Substitutions in a nanobody designed against YtxJ

The surface this binder covers is a loop and the helix that follows it, bordered by the end of a strand, a second loop and the start of the target chain. The target is the bacillithiol system redox-active protein YtxJ from Candidatus Nomurabacteria, and the binder is a 117-residue nanobody. All structures and outcomes here come from computation rather than experiment.

Target sequence: MKNFLKPTTLLEIIEHSVKEPVLVFKHSLTCPISAGAYIRMNHGIEKKLIKYPVYIVVVQEKRELSNEIEQILNITHESPQIILIKNKQAIYDASHSDIQVNNIPLK

Starting nanobody: QVQLQESGGGLVQPGGSLRLSCAASGSISSSSNVGWYRQAPGKQREPVAISLSNGGLIYAEPVKGRFTISRDNAQNKVYLQMNSLKPEDTAVYYCWLVDYERVIESWGQGTQVTVSS

In silico complex, binder last:
């Protein structure tokens, strides 16, 4: 998952969002819909169609962080899910097949 | 690309056993997650058993203790041992592979498992 940032804490993500908008991608290793979303997101990063840093949160590996994201941002957990965070606030989210590179708001 | 082909499905009585095999035409690497999904008529495809690249095993609750997934990366094979089969296990079973390092995902065509009293 070389094209993604792997966070250790929610604070890391939130503080980064003050400097520039960031995406969080919640990914499930056991969900084919999530595998499809991963492939689309990875392509969008490689082709520079995604303008933001993208953190990946693998729910099987980082369950507590995934739960914190839901609680602090007040966005119901889904997987796959992307959340665009700006200035400590979620300003856009999409889940499942709605995860499309072209739908992500531009700066 | 990796092509997947399932075998070993069939008709079995309740309480019986079946062993499914999945042959991959390409490499199953140490970075691959592999598994089995199933789809009963009129239902969504659901996970059954997943073998993660890190050695972790994940089973759907209805199959825990009855089904065992295994993999042989050297022979490019994935297996599902199904014991104590129930009519509720009747479905088409699909082999699944994803490799996040190679950025590939593949499905088999499916094999029918029918558990009938």
């Amino acid at each position: 998952m070389k094209n993604f940032l792997k966070p250790t804490t929610l604070l890391e993500i939130i503080e980064h969002s003050v400097k520039e908008p960031v995406l969080v991608f919640k990914h499930s290793l056991t969900c084919p819909i999530s595998a499809g979303a991963y492939i689309r997101m990875n392509h969008g990063i490689e082709k520079k169609l995604i303008k933001y840093p993208v953190y990946i949160v693998v729910v099987q590996e980082k369950r507590e962080l995934s739960n914190e994201i839901e609680q602090i941002l007040n966005i119901t957990h889904e997987s796959p899910q992307i959340i665009l965070i700006k200035n400590k606030q979620a300003i856009y989210d999409a889940s499942h097949s709605d995860i499309q590179v072209n739908n992500i708001p531009l700066k | 690309q990796v092509q997947l082909q399932e075998s070993g499905g069939g008709l079995v009585q309740p309480g019986g056993s079946l062993r499914l095999s999945c042959a991959a035409s390409g490499s199953i690497s140490s970075s691959s997650n592999v598994g089995w999904y199933r789809q009963a008529p009129g239902k969504q495809r659901e996970p059954v058993a997943i073998s993660l690249s890190n050695g972790g095993l994940i089973y759907a609750e209805p199959v825990k203790g009855r089904f065992t997934i295994s993999r042989d990366n050297a022979q490019n094979k994935v297996y599902l041992q199904m014991n104590s089969l129930k009519p509720e296990d009747t479905a088409v079973y699909y082999c699944w592979l994803v490799d996040y390092e190679r950025v590939i995902e593949s499905w088999g065509q499916g094999t029918q498992v029918t558990v009938s009293s």

Residues are numbered sequentially along each chain, not by an antibody scheme, and CDR1 to CDR3 are the nanobody's variable loops. Each candidate is made from and compared with the parent sequence, meaning the best design so far. Substitutions are always in the binder.

1. True or false: is alanine in place of Leu52 predicted to outperform the parent sequence in binding? Result: False, it is predicted to underperform. Leu52, in CDR2, rests against the target's Leu29, a pairing of nonpolar side chains. With alanine, the nanobody has no reliably modelled position on the target. In this parent sequence, the leucine may supply contact that the rest of the interface cannot yet spare.

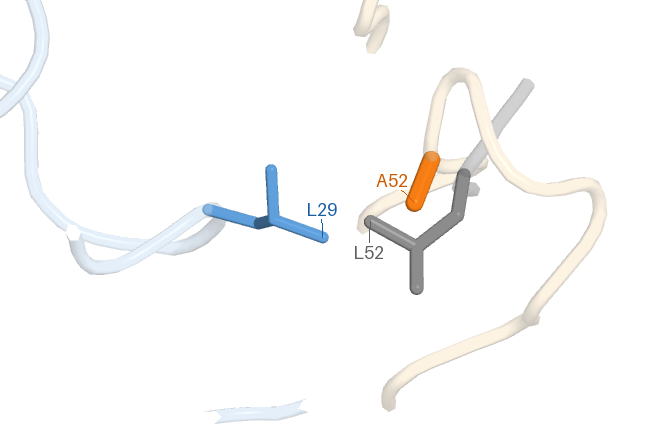
Alanine in place of Leu52 beside the target's Leu29, with the old side chain in gray, the new one in orange and the target's residues in blue. The close-ups each come from a single predicted structure, whose polar contacts are dashed; the text goes by what most predictions agree on, which may be fewer bonds.

2. Does asparagine in place of Tyr100 enhance predicted affinity? Result: No, it diminishes it. Tyr100, in CDR3, lies against the target's Met1, His27, Leu29, Ala35 and Tyr38, and hydrogen-bonds to His27. The candidate yields no dependable complex. Asparagine can form hydrogen bonds, but probably lacks the reach and the broad ring needed to span these residues.

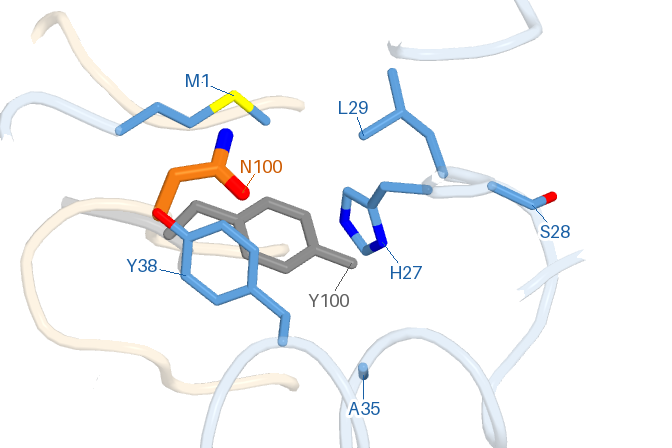
Asparagine in place of Tyr100, with the target's Met1, His27, Leu29, Ala35 and Tyr38.

3. Is predicted binding increased, decreased or unchanged with serine in place of Asn33? Result: Increased, and this candidate becomes the parent sequence. Both side chains only graze the target's Leu29 from CDR1. The contacts that change are elsewhere: the binder's Val103 gains the target's Tyr38, while Tyr100 loses Ala35. A smaller polar residue may let the loops settle differently, though the contacts at position 33 do not explain the gain.

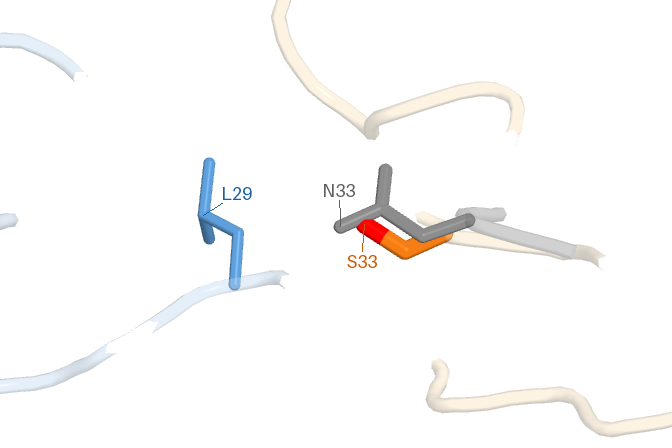
Serine in place of Asn33, with the target's Leu29.

4. Is binding predicted to be tighter or looser with alanine in place of Val98 and leucine in place of Tyr100? Result: Much looser. In the parent sequence, Val98 of CDR3 touches the target's Ala35, while Tyr100 has its broad contacts, its hydrogen bond to His27 and a backbone hydrogen bond to Tyr38. The candidate cannot be placed with confidence. Both substitutions shrink side chains, and leucine offers no hydroxyl, but their effects cannot be separated.

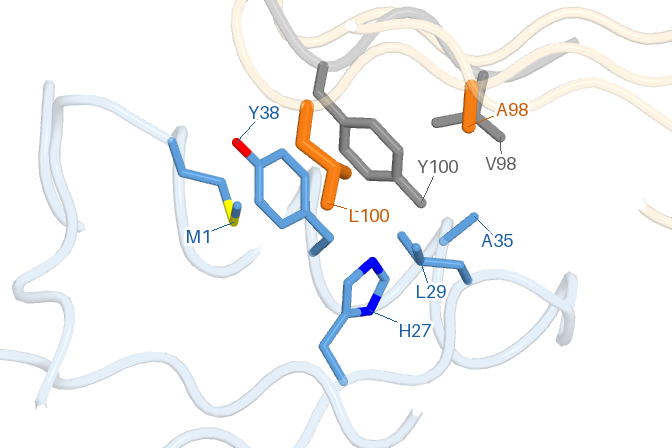
Alanine in place of Val98 and leucine in place of Tyr100, with the target's Met1, His27, Leu29, Ala35 and Tyr38.

5. Would you call arginine in place of Ile50 a gain or a loss for predicted binding? Result: Seemingly a large loss. Ile50, in CDR2, sits against the target's Thr30, and with arginine no convincing binding arrangement emerges. A long, charged side chain is probably hard to accommodate where a compact, nonpolar one meets the target's loop.

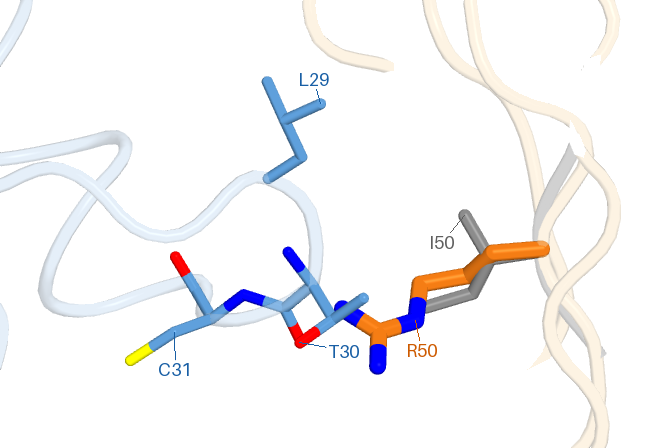
Arginine in place of Ile50, laid onto the parent sequence's pose, with the target's Leu29, Thr30 and Cys31.

6. True or false: is valine in place of Asn54 expected to bind better than the parent sequence? Result: False, the two roughly tie in the prediction, and asparagine stays. Asn54, in CDR2, touches the target's Glu61 and hydrogen-bonds to it. Valine gives up that bond but touches both Glu61 and Leu29, while the binder's Leu52 picks up the target's Gln60. The added packing plausibly offsets the lost polar interaction.

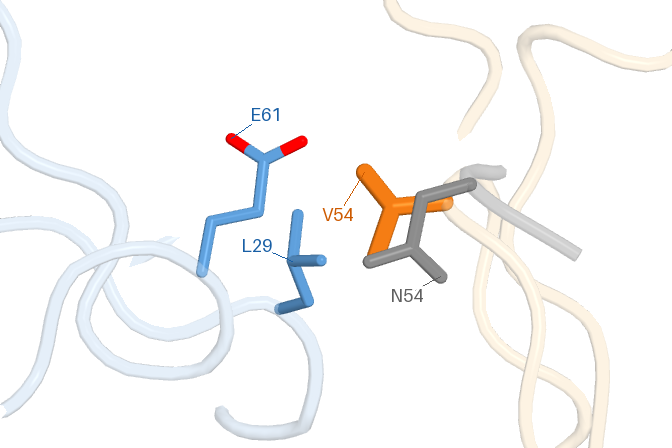
Valine in place of Asn54, with the target's Leu29 and Glu61.

7. Does tryptophan in place of Val103 enhance computed affinity? Result: No, it diminishes it. Val103, in CDR3, nestles against Tyr38, Ile39 and Asn42 on the target's helix. Tryptophan keeps Ile39 and Asn42, adds a hydrogen bond to Asn42 and extends to His43 and Glu46, but loses Tyr38. A close fit beside Tyr38 may be worth more than a longer reach along the helix.

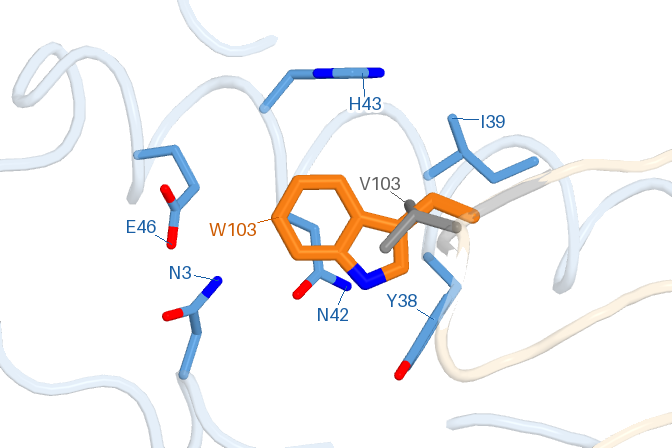
Tryptophan in place of Val103, with the target's Tyr38, Ile39, Asn42, His43 and Glu46.

8. Is predicted binding increased, decreased or unchanged with aspartate in place of Ile58? Result: Increased, so aspartate is carried forward. This CDR2 position touches the target's Thr30 both before and after, and no new hydrogen bond or salt bridge appears. The site evidently tolerates a charged side chain, but the contacts leave the improvement unexplained.

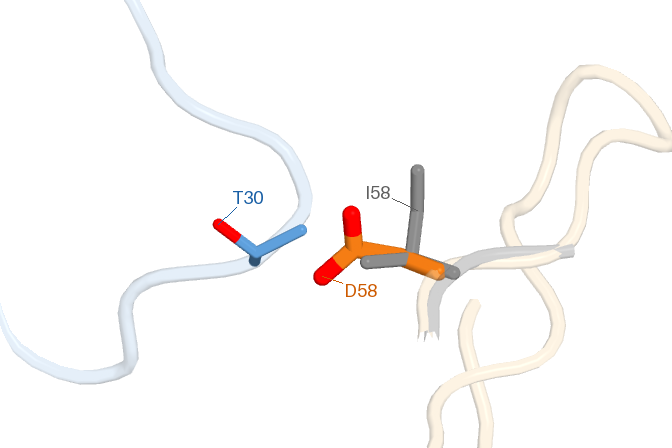
Aspartate in place of Ile58, with the target's Thr30.

9. Is modelled binding tighter or looser with alanine in place of Ser33? Result: Much looser. Alanine, like serine, only brushes the target's Leu29, and the binder's Asn54 loses its packing against Glu61. The substitution removes just a hydroxyl, which suggests that small size alone is not enough here. The hydroxyl may help arrange the nearby loops, although the visible changes are modest for so large an effect.

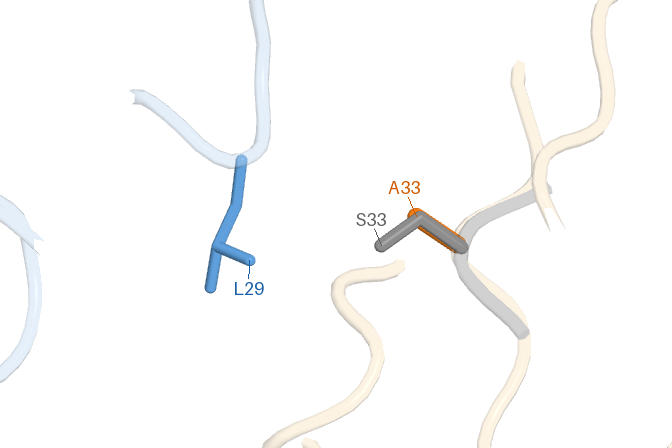
Alanine in place of Ser33, with the target's Leu29.

10. Would you expect threonine in place of Tyr100 to be a gain or a loss for binding? Result: Seemingly a large loss, as predicted. Tyrosine bridges the target's Met1, His27, Leu29 and Tyr38, whereas the threonine candidate finds no trustworthy pose. Threonine keeps a hydroxyl, but holds it close to the backbone, probably too far from His27 and with no ring to fill the space between.

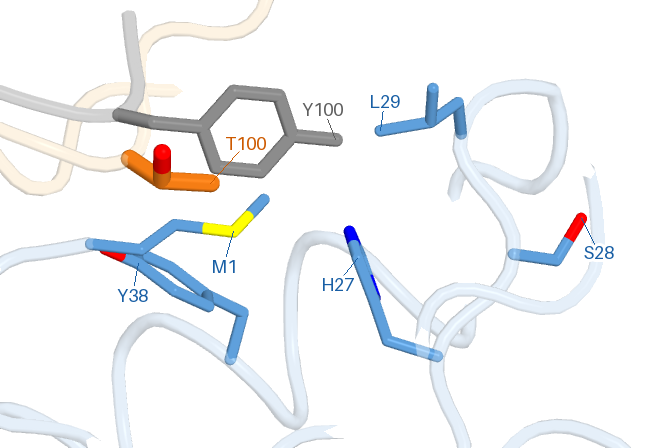
Threonine in place of Tyr100, laid onto the parent sequence's pose, with the target's Met1, His27, Leu29 and Tyr38.

11. True or false: is the candidate with valine in place of Ser53 and phenylalanine in place of Val98 predicted to outperform the parent sequence? Result: True, and both substitutions are kept. In CDR2, valine packs against the target's Leu29, which serine only skims. In CDR3, phenylalanine keeps valine's contact with Ala35 and adds Tyr38 and Ile39. Meanwhile the binder's Trp96 loses Pro32, and Tyr100 loses its backbone hydrogen bond to Tyr38. Fuller coverage of nonpolar surface probably outweighs those losses, but neither substitution can be credited alone.

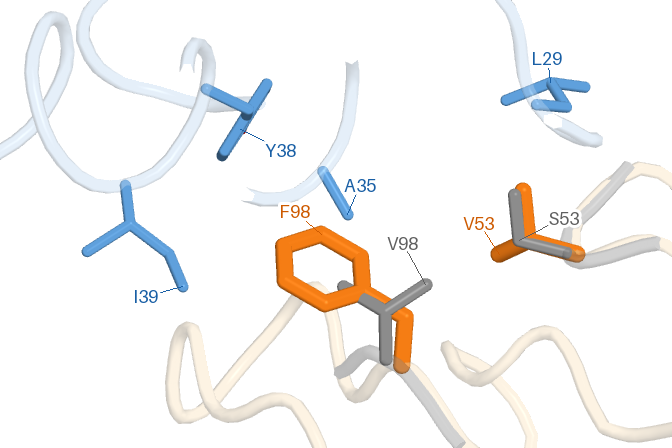
Valine in place of Ser53 and phenylalanine in place of Val98, with the target's Leu29, Ala35, Tyr38 and Ile39.

12. Does tyrosine in place of Leu52 enhance predicted affinity? Result: No, it greatly diminishes it. Leucine lies against the target's Leu29, while tyrosine leaves the model without a credible complex. The larger, rigid ring may not fit between CDR2 and the target's loop.

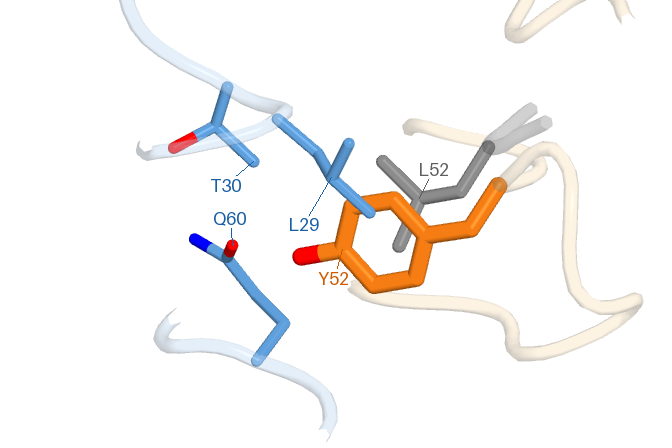
Tyrosine in place of Leu52, with the target's Leu29, Thr30 and Gln60.

13. Is computed binding increased, decreased or unchanged with lysine in place of Tyr100? Result: Sharply decreased. Tyrosine still covers the target's Met1, His27, Leu29 and Tyr38 and hydrogen-bonds to His27, but the lysine candidate's placement is uncertain. Lysine has length, yet its thin, flexible, charged side chain is probably a poor substitute for a flat aromatic surface.

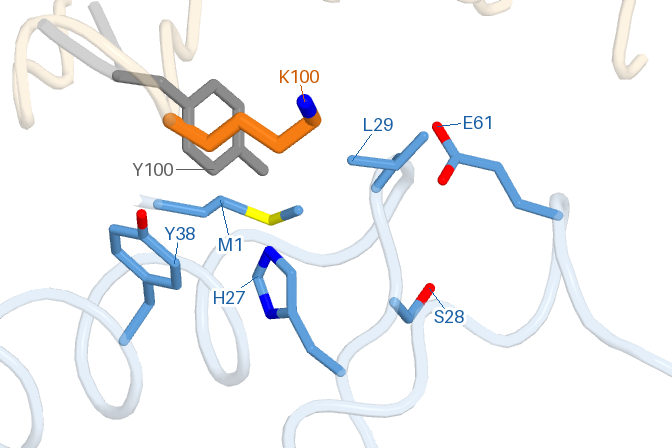
Lysine in place of Tyr100, with the target's Met1, His27, Leu29, Tyr38 and Glu61.

14. Is binding predicted to be tighter or looser with glutamine in place of Glu105? Result: Tighter, and glutamine joins the parent sequence. The CDR3 glutamate makes only glancing contact with the target's Pro32, Ala35 and Ile39, whereas glutamine settles against Pro32. The two side chains are nearly the same size, so the likely benefit is the removal of a charge beside a nonpolar patch.

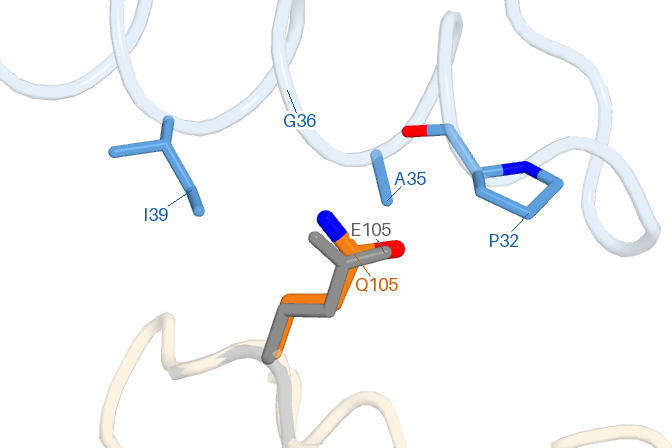
Glutamine in place of Glu105, with the target's Pro32, Ala35, Gly36 and Ile39.

15. Would you call arginine in place of Tyr100 a gain or a loss for modelled binding? Result: Seemingly a loss. Arginine keeps the target's Met1 and Tyr38, makes a backbone hydrogen bond to Tyr38 and forms a salt bridge with Glu61. It gives up Leu29 and His27, including the hydrogen bond to His27. Elsewhere in the binder, Phe98 trades the target's Ile39 for His27, Glu101 hydrogen-bonds to the backbone of Met1, and Asn54 loses its hydrogen bond to Glu61. The new polar interactions apparently do not make up for tyrosine's fit.

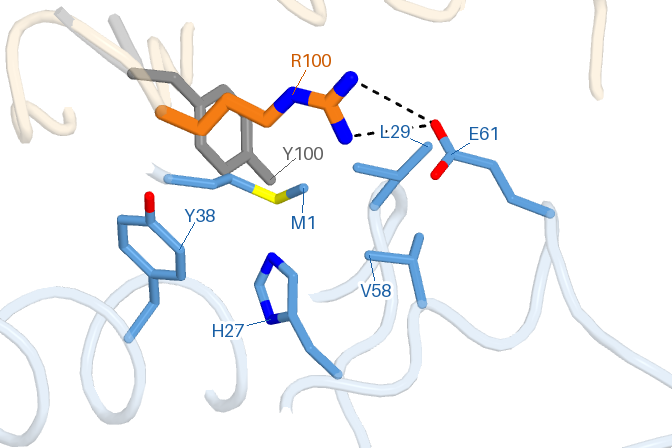
Arginine in place of Tyr100, with the target's Met1, His27, Leu29, Tyr38 and Glu61.

16. True or false: is alanine in place of Leu52 predicted to outperform the current parent sequence? Result: True, and it is carried forward. Alanine still touches the target's Leu29. The binder's Ser33 now hydrogen-bonds to the backbone of Leu29, Asn54 gains contact with Leu29, and Trp96 meets Thr30, while Asp58 loses Thr30. The same substitution does worse in candidate 1, before Ser33, Val53, Asp58, Phe98 and Gln105 are present. With that added support, a small residue may let the target's loop sit closer, though which earlier substitution permits this is unknown.

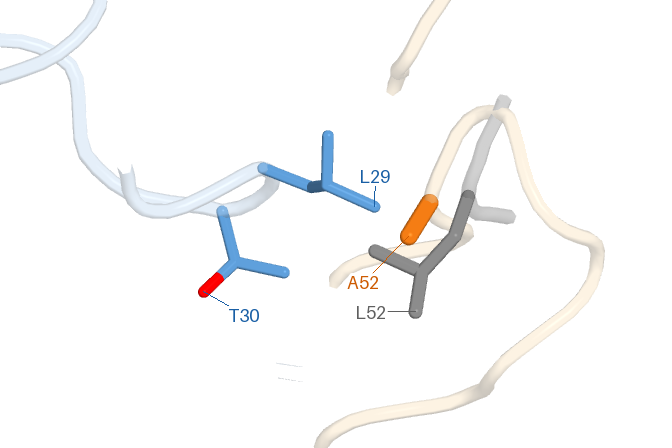
Alanine in place of Leu52, with the target's Leu29 and Thr30.

17. Does leucine in place of Phe98 enhance predicted affinity? Result: No, it greatly diminishes it. Leucine retains the target's Ala35 and Ile39 but loses Tyr38. The binder's Trp96 also loses Thr30, and Gln105 loses Pro32. Only position 98 changes here, so phenylalanine matters in this setting, probably because its ring reaches Tyr38 and helps seat CDR3 on the helix.

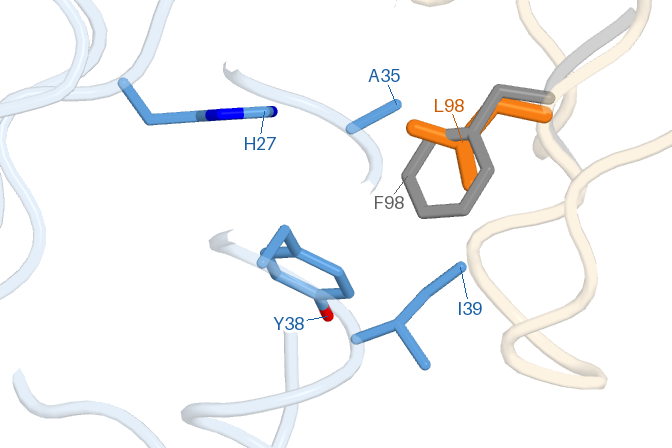
Leucine in place of Phe98, with the target's His27, Ala35, Tyr38 and Ile39.

The best design overall is candidate 16, which differs from the start by Ser33, Ala52, Val53, Asp58, Phe98 and Gln105. It is predicted to bind far better than the starting nanobody, and its interface is modelled with confidence.

Final nanobody: QVQLQESGGGLVQPGGSLRLSCAASGSISSSSSVGWYRQAPGKQREPVAISAVNGGLDYAEPVKGRFTISRDNAQNKVYLQMNSLKPEDTAVYYCWLFDYERVIQSWGQGTQVTVSS

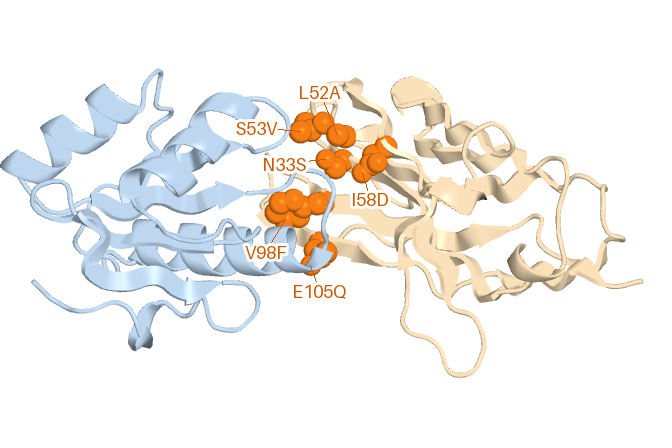
The whole final complex, with the target in pale blue, the binder in pale orange and the side chains that differ from the start as orange spheres.

The predictions favor a binder that holds both the target's Leu29 to Pro32 loop and the helix face formed by Ala35, Tyr38, Ile39 and Asn42. At the loop, they favor compact side chains: the binder's Ala52, Val53 and Asn54 around Leu29, and Ile50 against Thr30. Alanine at 52 is favored only in the later setting. The hydroxyls of the binder's Ser33 and framework Tyr37 are placed to hydrogen-bond to the loop's backbone, while Trp96, Trp107 and a neutral Gln105 join Tyr37 around the target's Pro32. Asparagine and valine serve about equally at 54, and aspartate is preferred to isoleucine at 58 for no clear reason.

Along the helix, the predictions favor phenylalanine at binder position 98 and a modest valine at 103, both touching the target's Tyr38 and Ile39. Tyrosine at 100 spans Met1, His27, Leu29 and Tyr38, hydrogen-bonds to His27, and fares better than every replacement tried. The predictions argue against giving up either aromatic ring at 98 or 100, removing the hydroxyl at 33, restoring the negative charge at 105, or introducing a bulky arginine at 50, tyrosine at 52 or tryptophan at 103.